The target is a RidA family protein: MPGQVRSVVNTKSAPEPVQAYSQAVRVSGGSLLFVSGQVAADLNGAVVGVGDAAAQTKRVLANIQAILASQGAAMTDVIEFTTYLVGRESVAGYMAGRSEVFPEMYPDGDFPTNTVLVISGLAREDFLVEISAIAALP

The starting binder was a nanobody, numbered sequentially along its chain: QVQLQESGGGLVQAGGSLRLSCAASGNIRIFYNMGWYRQAPGKEREFVAAILRGDITVYADSVKGRFTISRDNAKNTVYLQMNSLKPEDTAVYYCASLPRLYWGQGTQVTVSS

The two are predicted to dock like this:
């Protein structure tokens, strides 16, 4: 039986999280899986949810979940997200899309860390959301 | 409370087919992301296939092209169609919710030569 791979850190000496993220996640043992930044593309590379940051967020998270599942892992194994949003106008859609799927991915509220950045663009102009992840596997 | 019940296992000759079912009840969120795992005697439990929100499917390399995961939302049931079975597919097959919080009791699949 493997021991605890990751644990959420919450200290009163730093600001409390006000969104769906953890202050820090401590990892011991196991291996690391580095997930390349995922965009809202289907298996054929076509954009899912053109102009729709909420739809794109949901597809990006599903793509990460599929990569993790291929390695026998789940979203609860993620220790860190880095989130890139094209334009300020994408923030509300990102939050909405995330709120729709995070309850099923994090049923106990044990979120990974997350950095959310507003940027001027991604590699293809139709993509509004890119998320990379690091997961800890037992 | 969440319950997962597998069925459809049995004895089959190599090259044959079986269809496993996993009936889910309880929290509606459990059926969004479901997976199949298997465990052969003396081996660790390994991933077989998953069906994710939006019907995105994922397969282990060892079963890709032979197994198909699907679901029936009206029945809250996930299926694993297993074709071209090999003796190395012999295992107890488990369905699970993702993120692996709930497991069924397992169903035995035995593939004889």
């Amino acid at each position: 039986m493997p021991g605890q791979v990751r644990s959420v850190v919450n200290t009163k000496s730093a600001p409390e999280p006000v969104q769906a993220y953890s202050q820090a996640v401590r990892v011991s043992g196991g291996s690391l899986l580095f997930v390349s930044g995922q965009v809202a593309a289907d298996l054929n590379g076509a954009v899912v949810g053109v102009g729709d940051a909420a739809a794109q967020t949901k597809r990006v998270l599903a793509n990460i979940q599929a990569i993790l599942a291929s390695q026998g892992a789940a979203m609860t194994d993620v220790i860190e997200f880095t989130t890139y949003l094209v334009g300020r106008e994408s923030v509300a859609g990102y939050m909405a899309g995330r709120s729709e799927v995070f309850p099923e991915m994090y049923p106990d509220g044990d979120f990974p860390t997350n950095t959310v950045l507003v940027i001027s663009g991604l590699a293809r102009e139709d993509f509004l959301v890119e998320i990379s992840a690091i997961a800890a596997l037992p | 409370q969440v319950q997962l019940q597998e069925s459809g296992g049995g004895l089959v000759q190599a090259g044959g087919s079986l269809r496993l079912s996993c009936a889910a009840s309880g929290n509606i969120r459990i059926f969004y992301n479901m997976g199949w795992y298997r465990q052969a005697p003396g081996k660790e439990r390994e991933f077989v296939a998953a069906i994710l929100r939006g019907d995105i499917t994922v397969y282990a390399d060892s079963v890709k092209g032979r197994f198909t995961i699907s679901r029936d939302n009206a029945k809250n049931t996930v299926y694993l169609q297993m074709n071209s079975l090999k003796p190395e597919d012999t295992a107890v097959y488990y369905c699970a919710s993702l993120p692996r919080l709930y497991w069924g009791q397992g169903t035995q699949v035995t593939v004889s030569s």

All structures and effects described here came from computation, not from experiment.

## Round 1: I30M

Binder Ile30, in CDR1, made no steady contact with the target. The I30M form was predicted to grip more tightly and became the parent. Met30 packed against target Pro107, probably because its longer, flexible side chain could reach the ring.

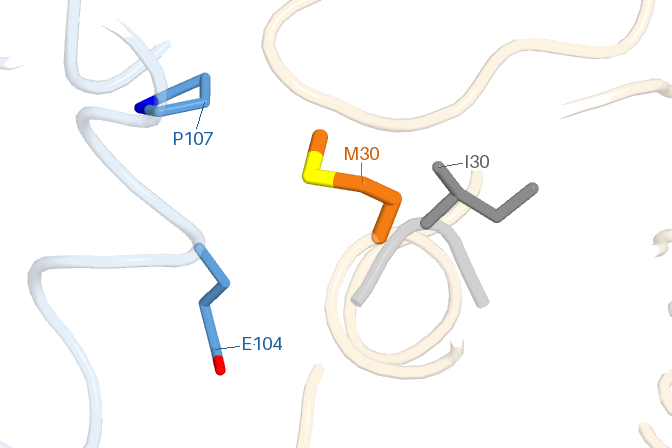
I30M near target Glu104 and Pro107, with the old side chain gray, the new one orange and target residues blue. Here and below, any dashes link polar atoms that lie close in one sampled model; only those that persist from model to model count as bonds in the text.

## Round 2: R29Y/R53P/R100Y

Binder Arg29 touched target Pro103 and Glu104, while Arg53 (CDR2) and Arg100 (CDR3) formed salt bridges to target Glu100, Glu104 and Asp77. Against the parent, R29Y/R53P/R100Y lost heavily on predicted binding. No reliable pose emerged, perhaps because three positive charges had been removed opposite an acidic surface.

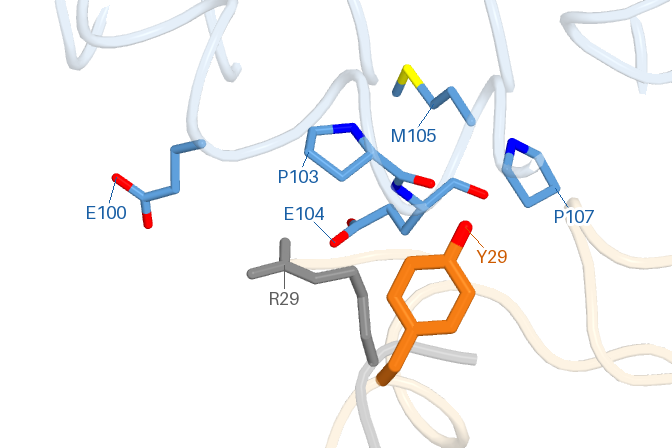
R29Y overlaid on the parent's pose, near target Pro103 and Glu104.

## Round 3: L52I/R100Q/L101R

Binder Leu52 lay against target Gln65 and Ala66, Arg100 bonded to Asp77 and the Gly72 backbone, and Leu101 touched Pro107. The variant was expected to bind more avidly and became the parent. Ile52 added target Ala62, Gln100 kept the backbone hydrogen bond but lost the salt bridge, and Arg101 paired with target Asp108. Relocating the charge may have helped, though no substitution was tested alone.

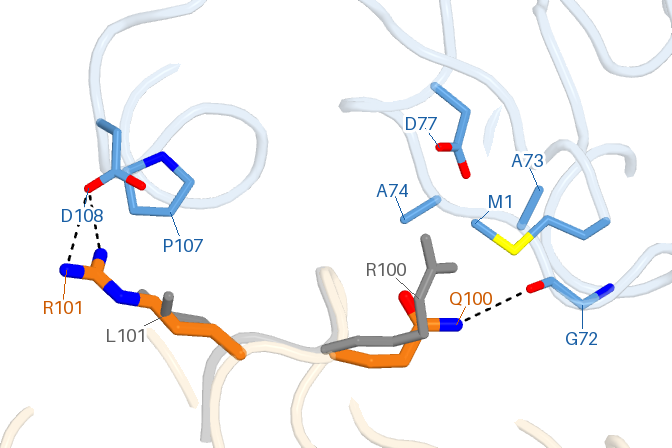
R100Q/L101R near target Gly72, Asp77, Pro107 and Asp108.

## Round 4: M30I/I56F/V58A

Binder Met30 touched target Pro107, Ile56 met Arg59, and Val58 covered Ala66, Ala69 and Ser70 on a target helix. The M30I/I56F/V58A form was predicted to grip far less tightly. It could not be placed with confidence. Undoing round 1 probably contributed, and the other size changes may have spoiled the fit to the helix.

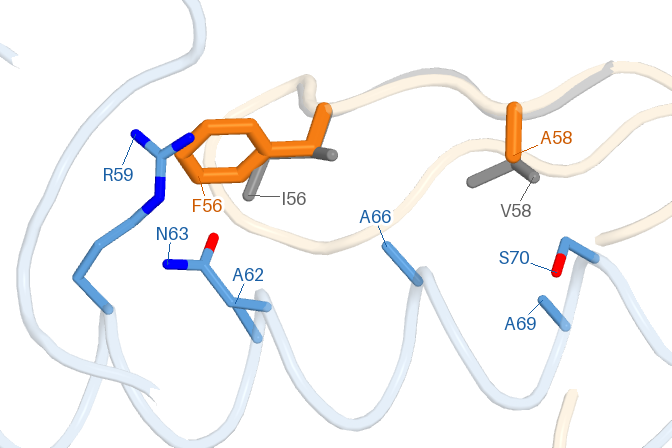
I56F/V58A overlaid on the parent's pose, near target Arg59, Ala66, Ala69 and Ser70.

## Round 5: Y32R/P99A

Binder Tyr32 rested on target Glu104, and Pro99 on Thr76, Met105 and Pro107. Y32R/P99A won on computed binding and became the parent. Arg32 formed a salt bridge to target Glu100, which binder Arg53 gave up, and its backbone bonded to Glu104. Ala99 kept only Pro107, while binder Asn33 gained hydrogen bonds to target Gln65 and Glu104. Together, the substitutions may have seated CDR1 better.

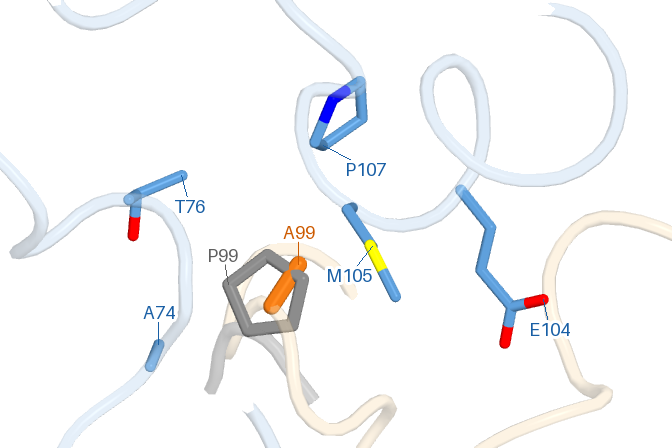
P99A near target Thr76, Met105 and Pro107.

## Round 6: L98P/R101I

In CDR3, binder Leu98 touched target Gln65, and Arg101 lay on Pro107 while pairing with Asp108. The variant was predicted to bind far less avidly than the parent. Its pose was uncertain. Isoleucine cannot form a salt bridge, and proline may have distorted the loop.

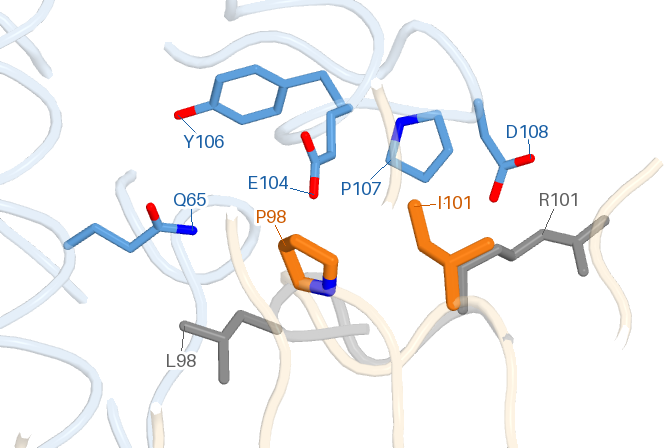
L98P/R101I overlaid on the parent's pose, near target Gln65, Pro107 and Asp108.

## Round 7: F31E/I52K/V58T

Binder Phe31 grazed target Glu104, while Ile52 and Val58 together covered Ala62, Gln65, Ala66 and Ser70. This form was expected to grip much less tightly. No dependable pose was found. Plausibly, the alanine-rich helix offered little to polar side chains, and Glu31 added an acid near another acid.

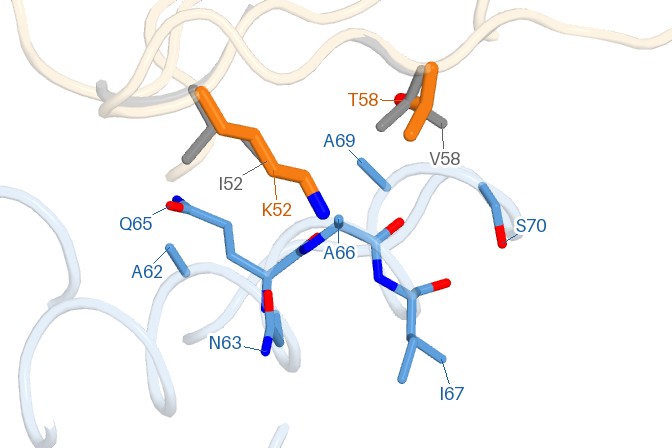
I52K/V58T overlaid on the parent's pose, near target Ala62, Gln65, Ala66 and Ser70.

## Round 8: F31I/I52V

Again, binder Phe31 only brushed target Glu104, and Ile52 lay on Ala62, Gln65 and Ala66. Against the parent, F31I/I52V lost on modelled binding. Both new residues kept the same partners, although binder Gln100 lost its hydrogen bond to target Gly72. The smaller valine may have packed less snugly, but the contacts gave no clear explanation.

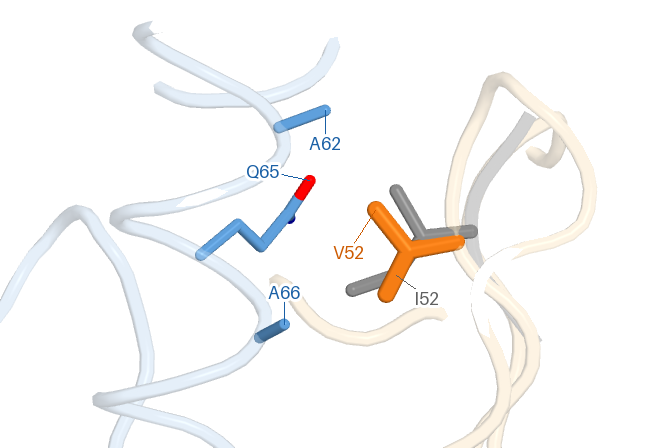
I52V near target Ala62, Gln65 and Ala66.

## Round 9: N33D/I56T/Q100R

Binder Asn33 hydrogen-bonded to target Gln65 and Glu104, Ile56 touched Arg59, and Gln100 bonded to the Gly72 backbone. The variant was expected to bind less avidly. Asp33 lost the Gln65 bond and put negative charge beside target Glu104, and Thr56 scarcely reached Arg59. Arg100 traded Gly72 for a salt bridge to target Asp77, which apparently did not offset the repulsion and lost packing.

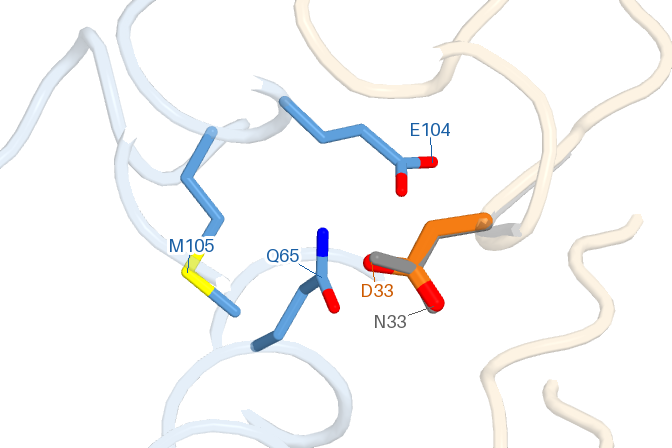
N33D near target Gln65 and Glu104.

## Round 10: F31K

Binder Phe31 had only marginal contact with target Glu104. The F31K form was predicted to grip far less tightly. Lys31 found no steady partner despite the nearby acid. Binder Met30 lost target Pro103 and Pro107, and Arg32 lost its salt bridge, suggesting that a hydrophobic residue at 31 helped shape CDR1.

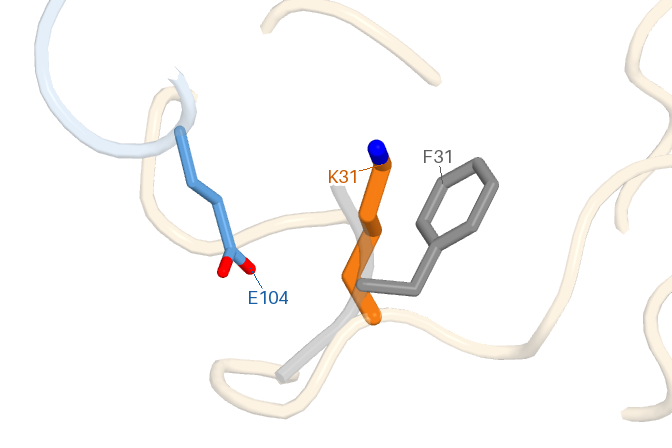
F31K near target Glu104.

## Round 11: F31V/N33S

Binder Phe31 skimmed target Glu104, and Asn33 bonded to both Gln65 and Glu104. F31V/N33S won on predicted binding and became the parent. Val31 remained peripheral, Ser33 kept only the bond from its backbone to Glu104, and binder Arg53 took target Glu100 back from Arg32. The contacts did not readily explain the gain, though smaller residues may have eased crowding.

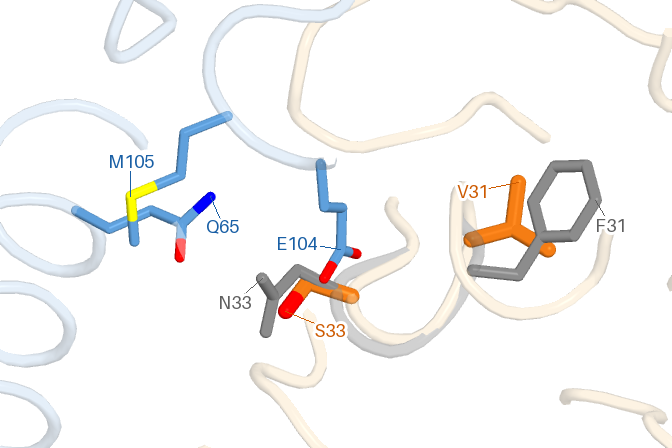
F31V/N33S near target Gln65 and Glu104.

## Round 12: A50V

Binder Ala50, in CDR2, was just within reach of target Ala69. The A50V variant was expected to bind much less avidly. Val50 packed against Ala69, but binder Met30 lost target Glu104 and Gln100 lost Ala74. The extra bulk probably wedged the surfaces apart.

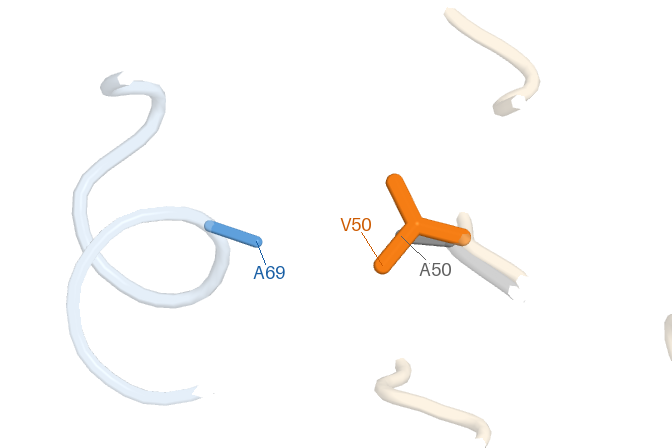
A50V near target Ala69.

## Round 13: V58L

Binder Val58 sat on target Ala66 and Ser70. The V58L form was predicted to grip far less tightly. Leu58 touched target Leu43 and Ala66 in a shifted pose, which brought new hydrogen bonds but broke the salt bridge from binder Arg53 to target Glu100. Leucine was probably too long for this site.

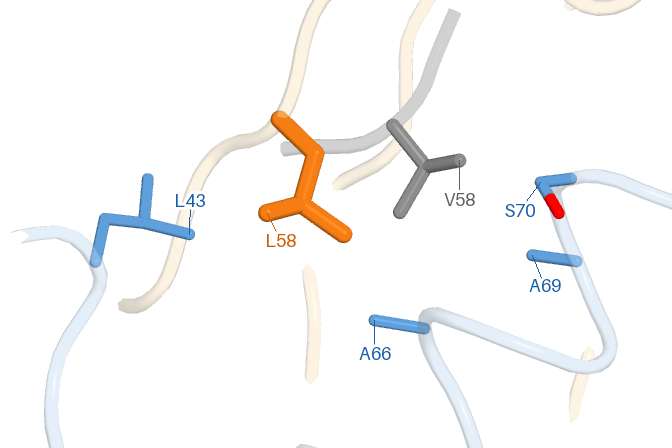
V58L near target Leu43, Ala66 and Ser70.

## Round 14: R29W/V58I/A99L

Binder Arg29 grazed target Glu104, Val58 met Ala66 and Ser70, and Ala99 touched Pro107. This variant lost to the parent on computed binding by a wide margin. The pose moved: Trp29 packed on target Glu104, Ile58 kept only Ala66, and the Leu99 backbone bonded to Met75 and Thr76. Binder Met30 lost its hold on the target, suggesting that the added bulk displaced useful contacts.

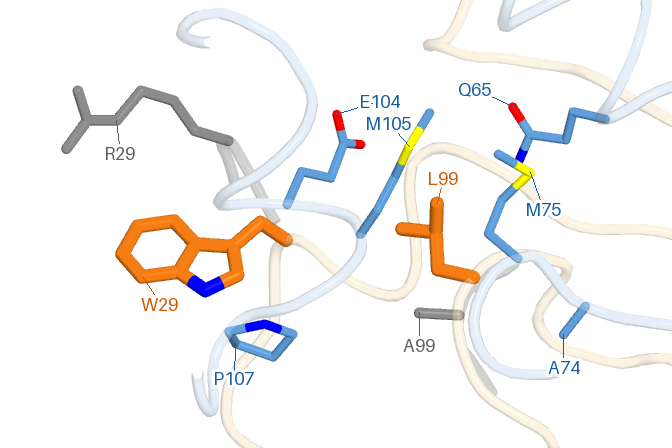
R29W/A99L near target Met75, Glu104, Met105 and Pro107.

## Round 15: R32Y/L98T

Binder Arg32 bonded through its backbone to target Glu104, and Leu98 touched Gln65. The variant was predicted to bind less avidly. Tyr32 kept the backbone bond, and Thr98 hydrogen-bonded to Gln65. That new bond may not have repaid the loss of leucine packing and of positive charge near the target's acids.

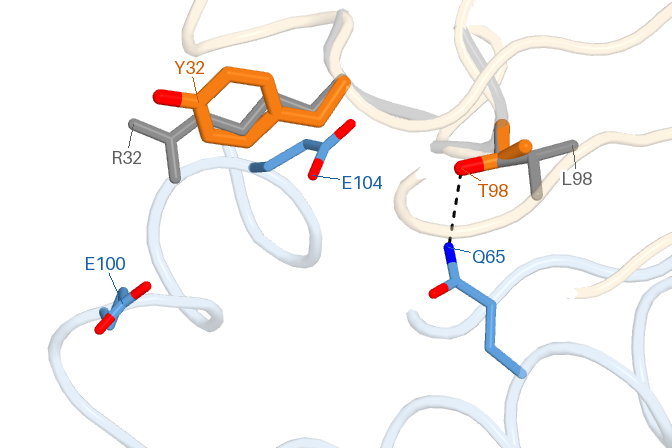
R32Y/L98T near target Gln65, Glu100 and Glu104.

## Round 16: S33V/I52V

The backbone of binder Ser33 bonded to target Glu104, and Ile52 spanned Ala62, Gln65 and Ala66. The S33V/I52V form was expected to grip much less tightly. Val33 kept its bond and packed on Glu104, while Val52 held only Gln65. Since Val52 had kept all three partners in round 8, Val33 may have pushed it off the helix.

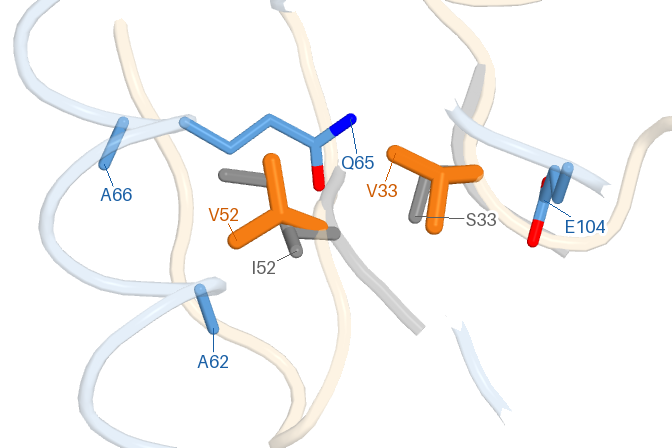
S33V/I52V near target Ala62, Gln65, Ala66 and Glu104.

## Round 17: V58P/L98Y/R101F

Binder Val58 touched target Ala66 and Ser70, Leu98 met Gln65, and Arg101 engaged Pro107 and Asp108. Against the parent, the variant lost badly on predicted binding. It had no credible pose. The lost salt bridge, two bulky rings and a backbone-restricting proline could each have contributed.

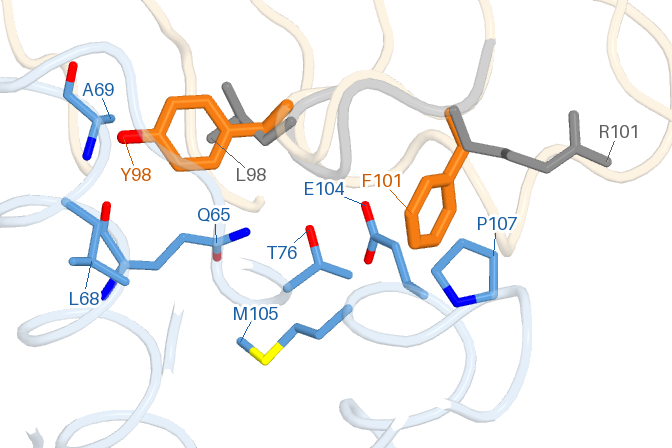
L98Y/R101F overlaid on the parent's pose, near target Gln65, Glu104 and Pro107.

## What the target wants

The best design came from round 11 and carried I30M/F31V/Y32R/N33S/L52I/P99A/R100Q/L101R. It had a confidently modelled interface and was predicted to bind far better than the starting nanobody.

Its sequence was: QVQLQESGGGLVQAGGSLRLSCAASGNIRMVRSMGWYRQAPGKEREFVAAIIRGDITVYADSVKGRFTISRDNAKNTVYLQMNSLKPEDTAVYYCASLAQRYWGQGTQVTVSS

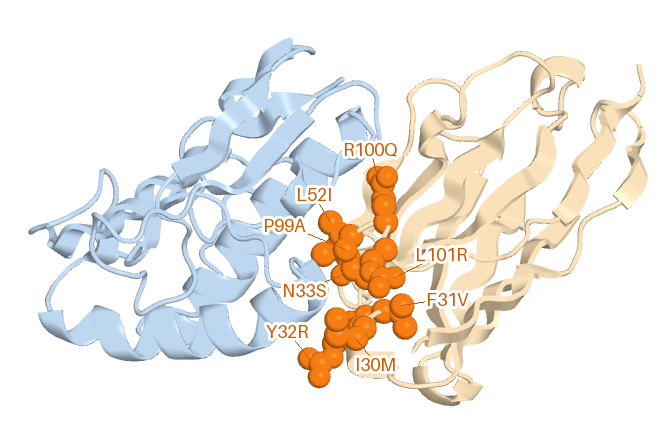
The final complex, with the target pale blue, the binder pale orange and side chains that differ from the start as orange spheres.

Along the target helix from Arg59 to Ser70, the predictions favored closely fitted hydrophobic side chains: binder Phe47, Ala50, Ile52, Ile56, Val58 and Leu98. Enlarging position 50 or 58 was enough on its own to cause a large predicted loss.

Around target Glu100 to Asp108, they favored positive charge and compact packing. Binder Arg53 paired with Glu100 and Glu104, Arg101 paired with Asp108, and Met30 and Ala99 rested on Pro107. The backbones of binder Arg32 and Ser33 bonded to Glu104, while Gln100 bonded to the target's Gly72 backbone. Of the retained substitutions, only I30M was tested alone.

The predictions argued against lysine at binder position 31 and extra bulk against the helix. Less certainly, because these changes came in combinations, they also disfavored acids near target Glu104, valine at binder position 33 or 52, new prolines and the removal of Arg101.